# Nanobody replacements against a sigma factor domain protein

The target is the RNA polymerase sigma factor 70 region 4 type 2 domain-containing protein from Sphingomonas.

Target sequence: MTRDHQLQARWRAWHALPHRDRAIFASVRIDGLDYDEAARSHGCTANDVEQVIVRVLVALMEAEDAAPP

Starting nanobody, numbered sequentially along the chain: QVQLVESGGGLVQAGGSLRLSCAASGSTLSFNLMGWYRQAPGKQRELVAAIGKMGAAIYGDFVKGRFTISRGNAKNTVYLQMNSLSVEDTAVYYCAAFRLMFRLLYFSYWGQGTQVTVSS

A model of the two together, with the target as the first chain:
Amino acid sequence: MTRDHQLQARWRAWHALPHRDRAIFASVRIDGLDYDEAARSHGCTANDVEQVIVRVLVALMEAEDAAPP
Amino acid sequence: QVQLVESGGGLVQAGGSLRLSCAASGSTLSFNLMGWYRQAPGKQRELVAAIGKMGAAIYGDFVKGRFTISRGNAKNTVYLQMNSLSVEDTAVYYCAAFRLMFRLLYFSYWGQGTQVTVSS
Repeated sequence: MTRDHQLQARWRAWHALPHRDRAIFASVRIDGLDYDEAARSHGCTANDVEQVIVRVLVALMEAEDAAPP
Repeated sequence: QVQLVESGGGLVQAGGSLRLSCAASGSTLSFNLMGWYRQAPGKQRELVAAIGKMGAAIYGDFVKGRFTISRGNAKNTVYLQMNSLSVEDTAVYYCAAFRLMFRLLYFSYWGQGTQVTVSS
């Protein structure tokens, strides 16, 4: 398993995400906000925040899965 | 040890429906994301549908409203209702679960897959 290639693919995928998706994801996962707090901070709903969490995680996983061994 | 067990696959005629189920065992904690991927021979594995703890869902473009993902009351069970099936939907369907860790780190768990075969 070529872990370095998978980590590089994840990092590239992260930086290819829309800025808003990264900001919302970071609010939850880095800043520790719950979904309601993040939603208020970004002017959206808790469902919108979870949509971002789902979308980001799927994008990161798919990029790692597609990376060469 | 977390294990994902798929069920509900099989042979179905085109235009028909199937309901896939997946249950996670070995963990009492909810996963941040559960979903379904599929892989046909000679093709890359592709997202079918994924759903978060609170029910936010996304679908692969090819689904076009034909499939619906849902989570069970216990939140460690996920279902995929597949309607209007066509031959192009023939694939092995894998259940997946994801637990978010620190920042961008995550653990992923995968089932063994269940065959769905759509005959014309």

Every structure and binding outcome here is a model's prediction, and none is measured.

## 1. A57T and S108V

With A57T in CDR2 and S108V in CDR3, the binder is more likely to bind than the starting design, by the model. Position 57 trades a backbone hydrogen bond to target Q51 for a glancing contact, and V108 just reaches target M61. Elsewhere, binder Y106 gains contacts with target R10 and L60, including a hydrogen bond to the L60 backbone, while binder I58 leaves target V58. Neither replacement can be credited alone, and both carry forward in the running best.

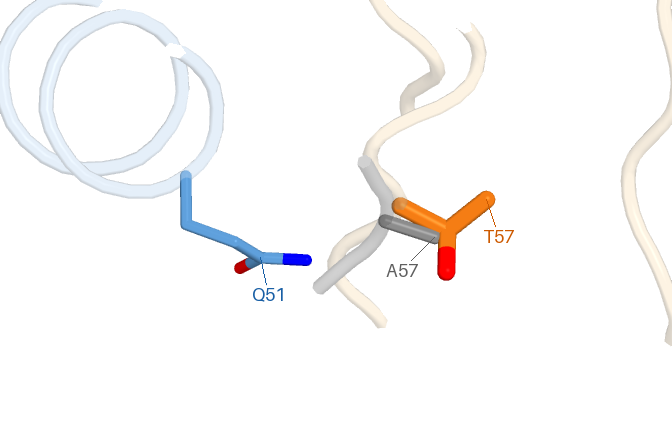
A57T beside target Q51, with the old side chain gray, the new one orange and the target blue. In every panel, a dashed line is a polar contact in that particular model; the discussion ignores those that don't recur across predictions.

## 2. F98P and Y106L

Pairing F98P with Y106L in CDR3 leaves the predicted likelihood of binding about the same, so the running best stays. Proline keeps target M61 but loses L57. Leucine gives up the tyrosine's hydrogen bonds and its reach to target R10 and E64, yet still rests against L60 and M61. That nonpolar contact may be the main requirement at position 106.

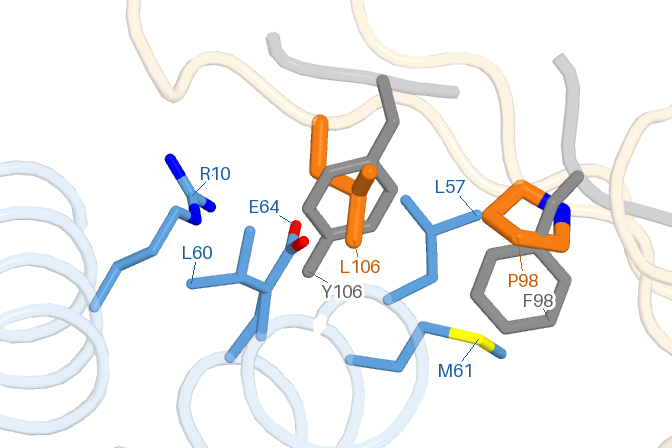
F98P and Y106L with target R10, L57, L60, M61 and E64.

## 3. Y106T

Y106T makes binding less likely, by the model, and is dropped. The tyrosine spans target R10, L60, M61 and E64, whereas threonine meets only L57. A short, polar side chain probably covers too little of this helical surface.

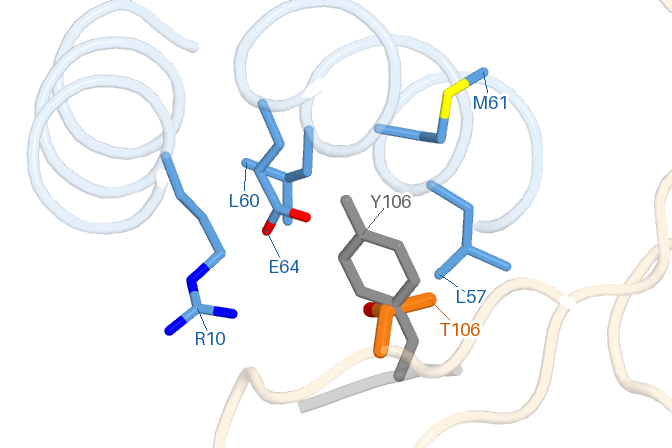
Y106T with target R10, L57, L60, M61 and E64.

## 4. L100M and R103L

The model finds the candidate with L100M and R103L about as likely to bind as the running best. In CDR3, flexible M100 keeps target R29 and L57 and adds F25 and I53, while L103 lies against target I30 as arginine does. The added contacts bring no evident net benefit, and neither replacement is kept.

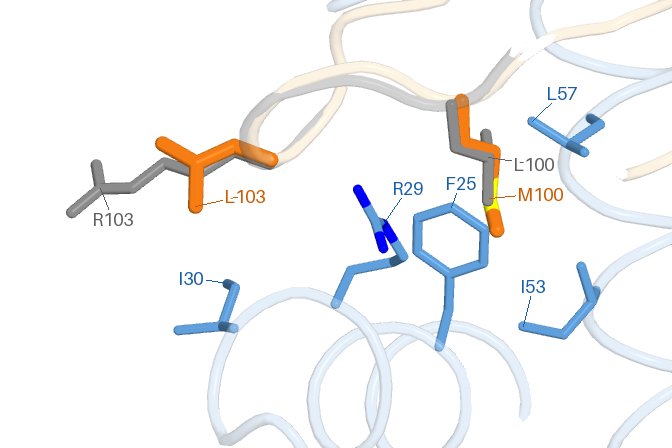
L100M and R103L among target F25, R29, I30, I53 and L57.

## 5. G52K

G52K in CDR2 leaves the binder far less likely to bind in the prediction and is discarded. Glycine only grazes target E50 and V54, and with lysine the model cannot place the binder reliably. There are no new contacts to interpret, though a long side chain may simply lack room.

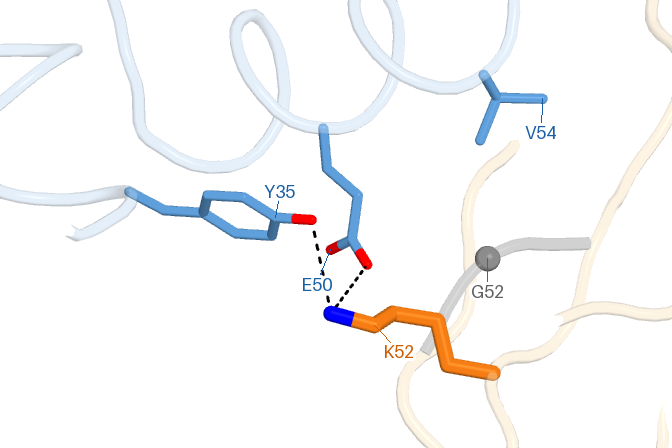
G52K near target Y35, E50 and V54.

## 6. Y106V

The Y106V candidate is less likely to bind, by the model, and the running best stands. Valine touches target L57 and L60 but loses R10, M61 and E64, and binder L104 loses its backbone hydrogen bond to target R10. New contacts from binder Y37 to target E62 and binder L100 to target F25 do not compensate. Being nonpolar seems insufficient without the reach to M61 that leucine and tyrosine share.

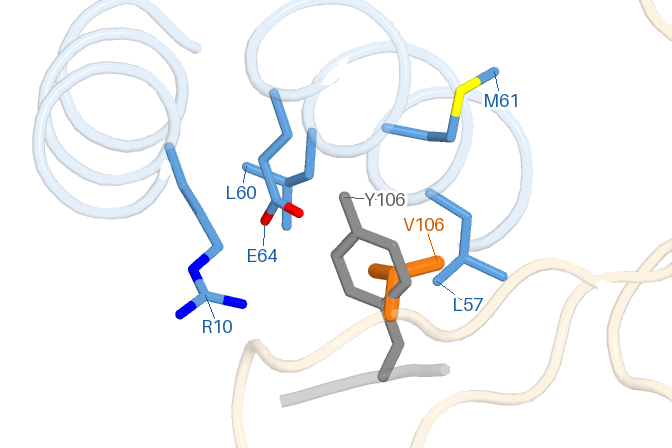
Y106V with target R10, L57, L60, M61 and E64.

## 7. T57R

T57R makes no real difference to the modelled likelihood of binding, so threonine stays. The backbone hydrogen bond to target Q51 returns, but the arginine side chain finds no steady partner. This CDR2 position appears tolerant.

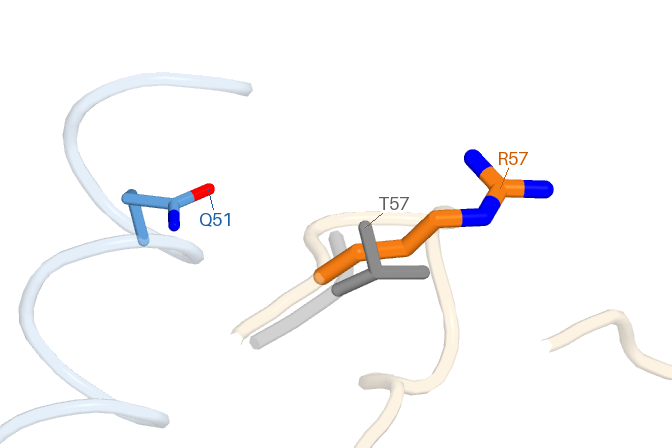
T57R beside target Q51.

## 8. G52N

With G52N, the model makes binding far less likely, and glycine is retained. Its light contact with target E50 and V54 gives way to an uncertain binding arrangement. Asparagine is neutral and shorter than lysine, so charge and length alone are unlikely to explain this position's sensitivity.

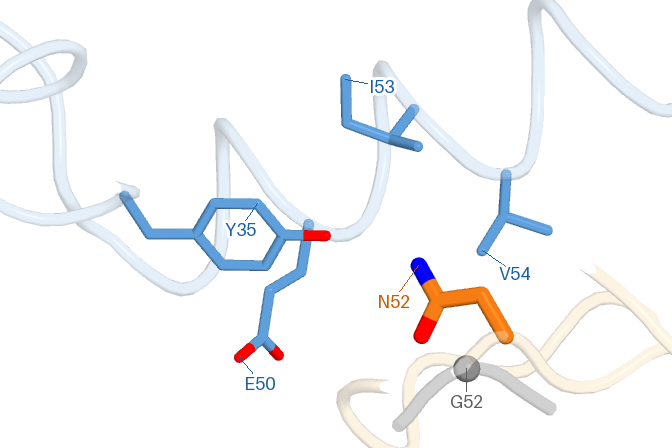
G52N near target Y35, E50, I53 and V54.

## 9. L100I and L104I

Together, L100I and L104I lower the predicted likelihood of binding and are set aside. Binder I100 still meets target R29 and L57. Binder I104, however, loses the leucine's contacts with target W14 and F25 and its backbone hydrogen bond to R10, and binder L33 leaves target L57. Branching next to the backbone may disturb CDR3, although the pair does not isolate either position.

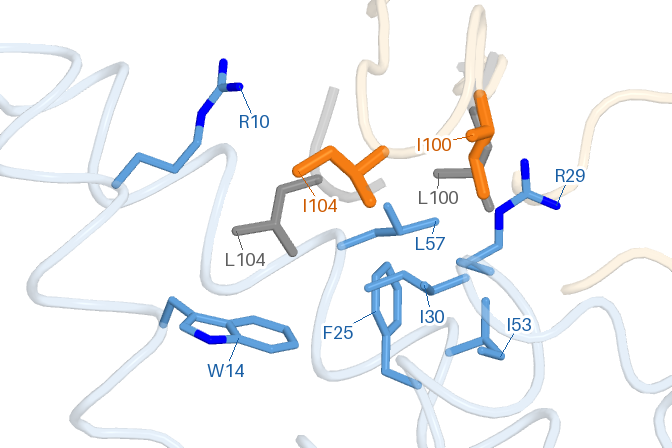
L100I and L104I among target R10, W14, F25, R29 and L57.

## 10. I58E and Y106T

The candidate carrying I58E and Y106T is less likely to bind, by the model, and is not adopted. Isoleucine sits against target V54, whereas charged glutamate only brushes Q51, V54 and R55. Binder T106 exchanges the tyrosine's broad contact for a hydrogen bond to target R29, and binder F98 loses target L57. Since Y106T is unfavorable alone, the effect of I58E remains unclear.

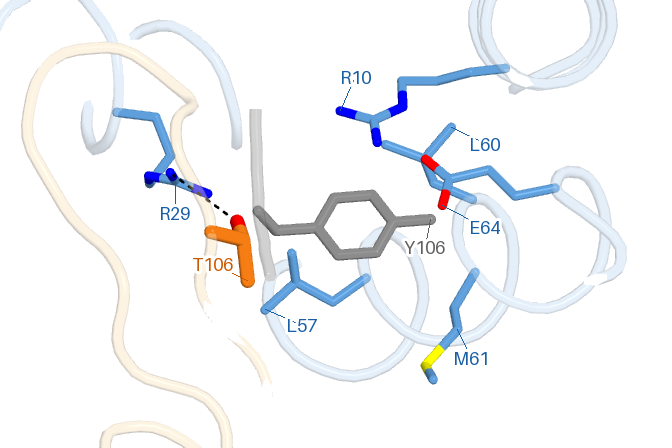
Y106T with target R10, R29, L57, L60, M61 and E64.

## 11. A56T and Y106V

Combining A56T with Y106V makes binding less likely in the model, leaving the running best unchanged. In CDR2, T56 keeps the alanine's contacts and adds a hydrogen bond to target E50 and contact with V54. Binder V106 touches only target L57. Y106V is unfavorable alone and could account for the decline.

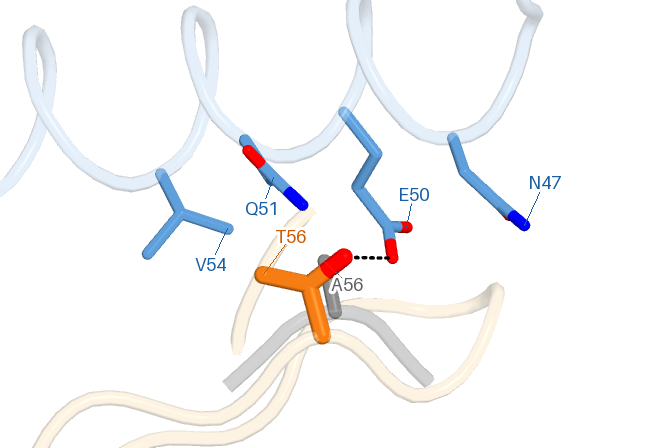
A56T with target N47, E50, Q51 and V54.

## 12. R103Y

After R103Y, binding is predicted to be about as likely as before, and arginine stays. Tyrosine retains target I30, reaches W14 and forms a main-chain hydrogen bond with the R29 backbone. Charged, aliphatic and aromatic residues all seem acceptable here, and the contacts do not explain why the additions bring no gain.

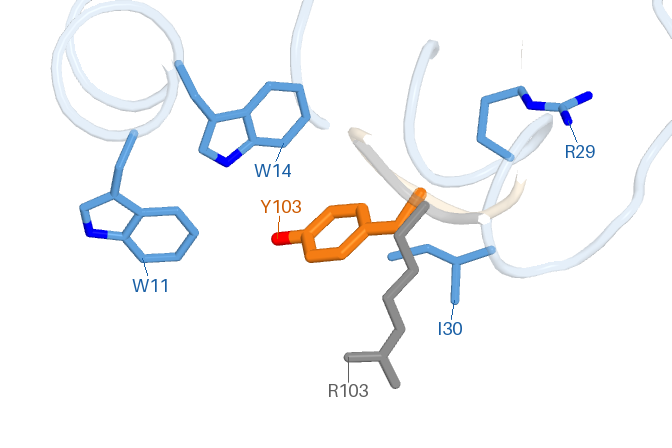
R103Y near target W11, W14, R29 and I30.

## 13. L100W

By the model, L100W is less likely to bind, so leucine is kept. Tryptophan reaches target F25 and I53 as well as R29 and L57, just as methionine does. However, binder M101 loses its backbone hydrogen bond to target R29, and binder Y106 loses target R10 and its bond to the L60 backbone. The rigid, bulky ring probably displaces the surrounding loop.

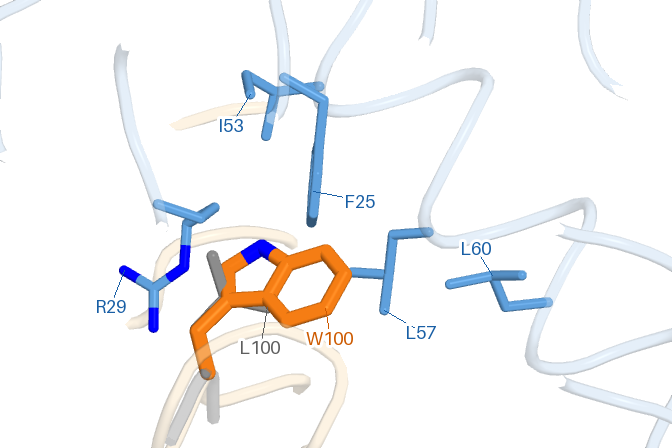
L100W among target F25, R29, I53, L57 and L60.

## 14. G52V

G52V gives a candidate far less likely to bind, according to the model, and is dropped. Valine presses against target V54, which glycine only skims, and the binder shifts. Binder K53 loses its backbone hydrogen bond to target E50, and framework R45 loses its salt bridge to target D65, although some new contacts form. With lysine and asparagine also strongly disfavored, this site seems to need glycine's small size or backbone freedom.

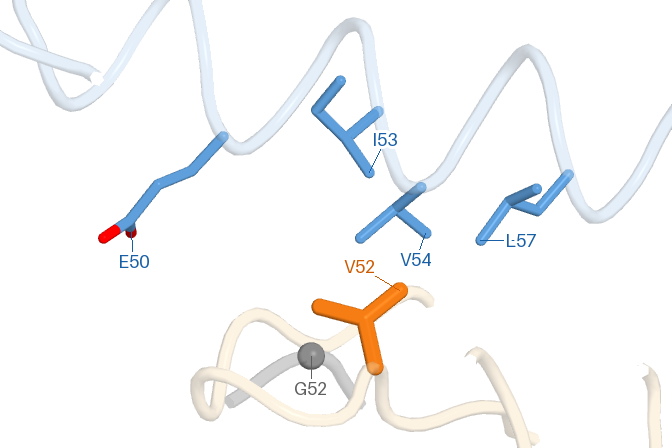
G52V near target E50, I53, V54 and L57.

## 15. A56T

A56T alone makes the binder more likely to bind, by the model, and joins the running best. Threonine preserves the backbone hydrogen bond to target E50 and the contacts with E50 and Q51, then adds a hydrogen bond to E50 and contact with V54. Its hydroxyl and methyl groups plausibly suit this neighboring acid and nonpolar side chain.

Nearby, binder N32 and K53 engage target Y35, and binder M54 reaches target A46. Binder L104 loses target W14 and F25, and binder Y106 its bond to the target L60 backbone. Y106V apparently masks the benefit of this replacement in candidate 11.

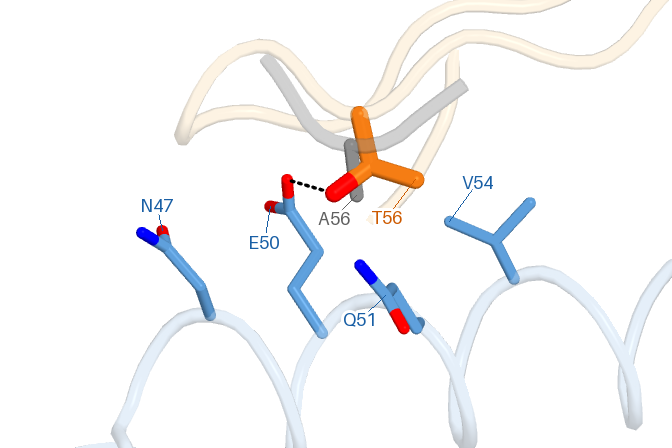
A56T with target N47, E50, Q51 and V54.

## 16. N32D

N32D in CDR1 makes binding far less likely in the prediction and is not kept. Asparagine hydrogen-bonds to target Y35, whereas aspartate makes only faint contact with Y35 and E50. Losing the amide donor and placing a negative charge near E50 may both hurt. CDR3 contacts also rearrange: binder L100, F102 and L105 lose target V28, I30 and R10 respectively, while binder R103 and L104 regain contacts.

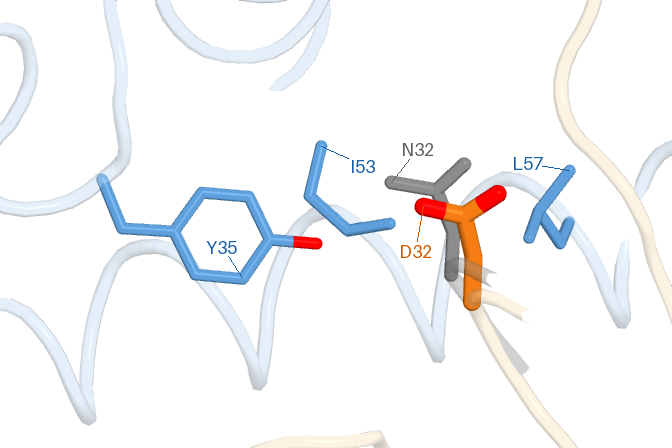
N32D near target Y35, I53 and L57.

## The final design and what the predictions favor

The overall best is candidate 15, which carries A56T, A57T and S108V. By the model, it is far more likely to bind than the starting design, and its interface is confidently predicted.

Final sequence: QVQLVESGGGLVQAGGSLRLSCAASGSTLSFNLMGWYRQAPGKQRELVAAIGKMGTTIYGDFVKGRFTISRGNAKNTVYLQMNSLSVEDTAVYYCAAFRLMFRLLYFVYWGQGTQVTVSS

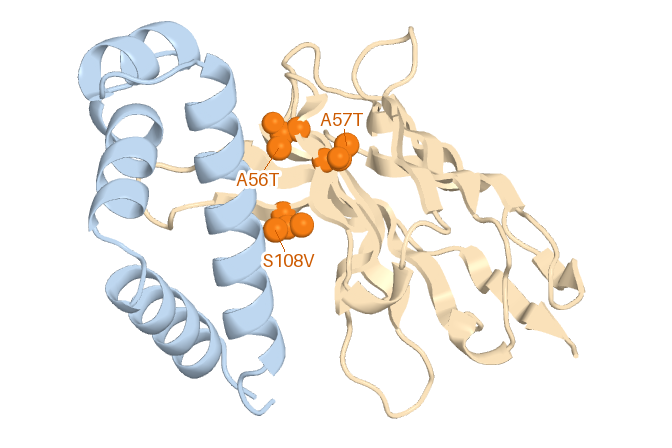
The whole final complex, with the target pale blue, the binder pale orange and the side chains that differ from the start as orange spheres.

Around target E50, the predictions favor a closely fitting CDR2, with glycine at binder position 52, backbone hydrogen bonds from positions 53 to 56, and threonine at 56. Neutral asparagine at binder position 32 supplies a hydrogen bond to target Y35.

The nonpolar helical face formed by target V54, L57, V58, L60 and M61 is covered by aliphatic and aromatic binder residues: L33, Y37, L47, I58, F98, Y106, V108 and W110. Binder R45 adds a salt bridge to target D65. Position 106 appears to need enough length to reach both L60 and M61, as tyrosine does and as leucine does alongside F98P.

Binder L100, F102 and L105 cover the patch around target W14, F25, R29 and I30, while the CDR3 backbone hydrogen-bonds to target R10 and R29. Leucine, or apparently methionine, suits binder position 100, and positions 57 and 103 tolerate the varied side chains tried.

The predictions argue against a side chain at binder position 52, aspartate at 32, short branched residues at 106, tryptophan at 100, and paired isoleucines at 100 and 104.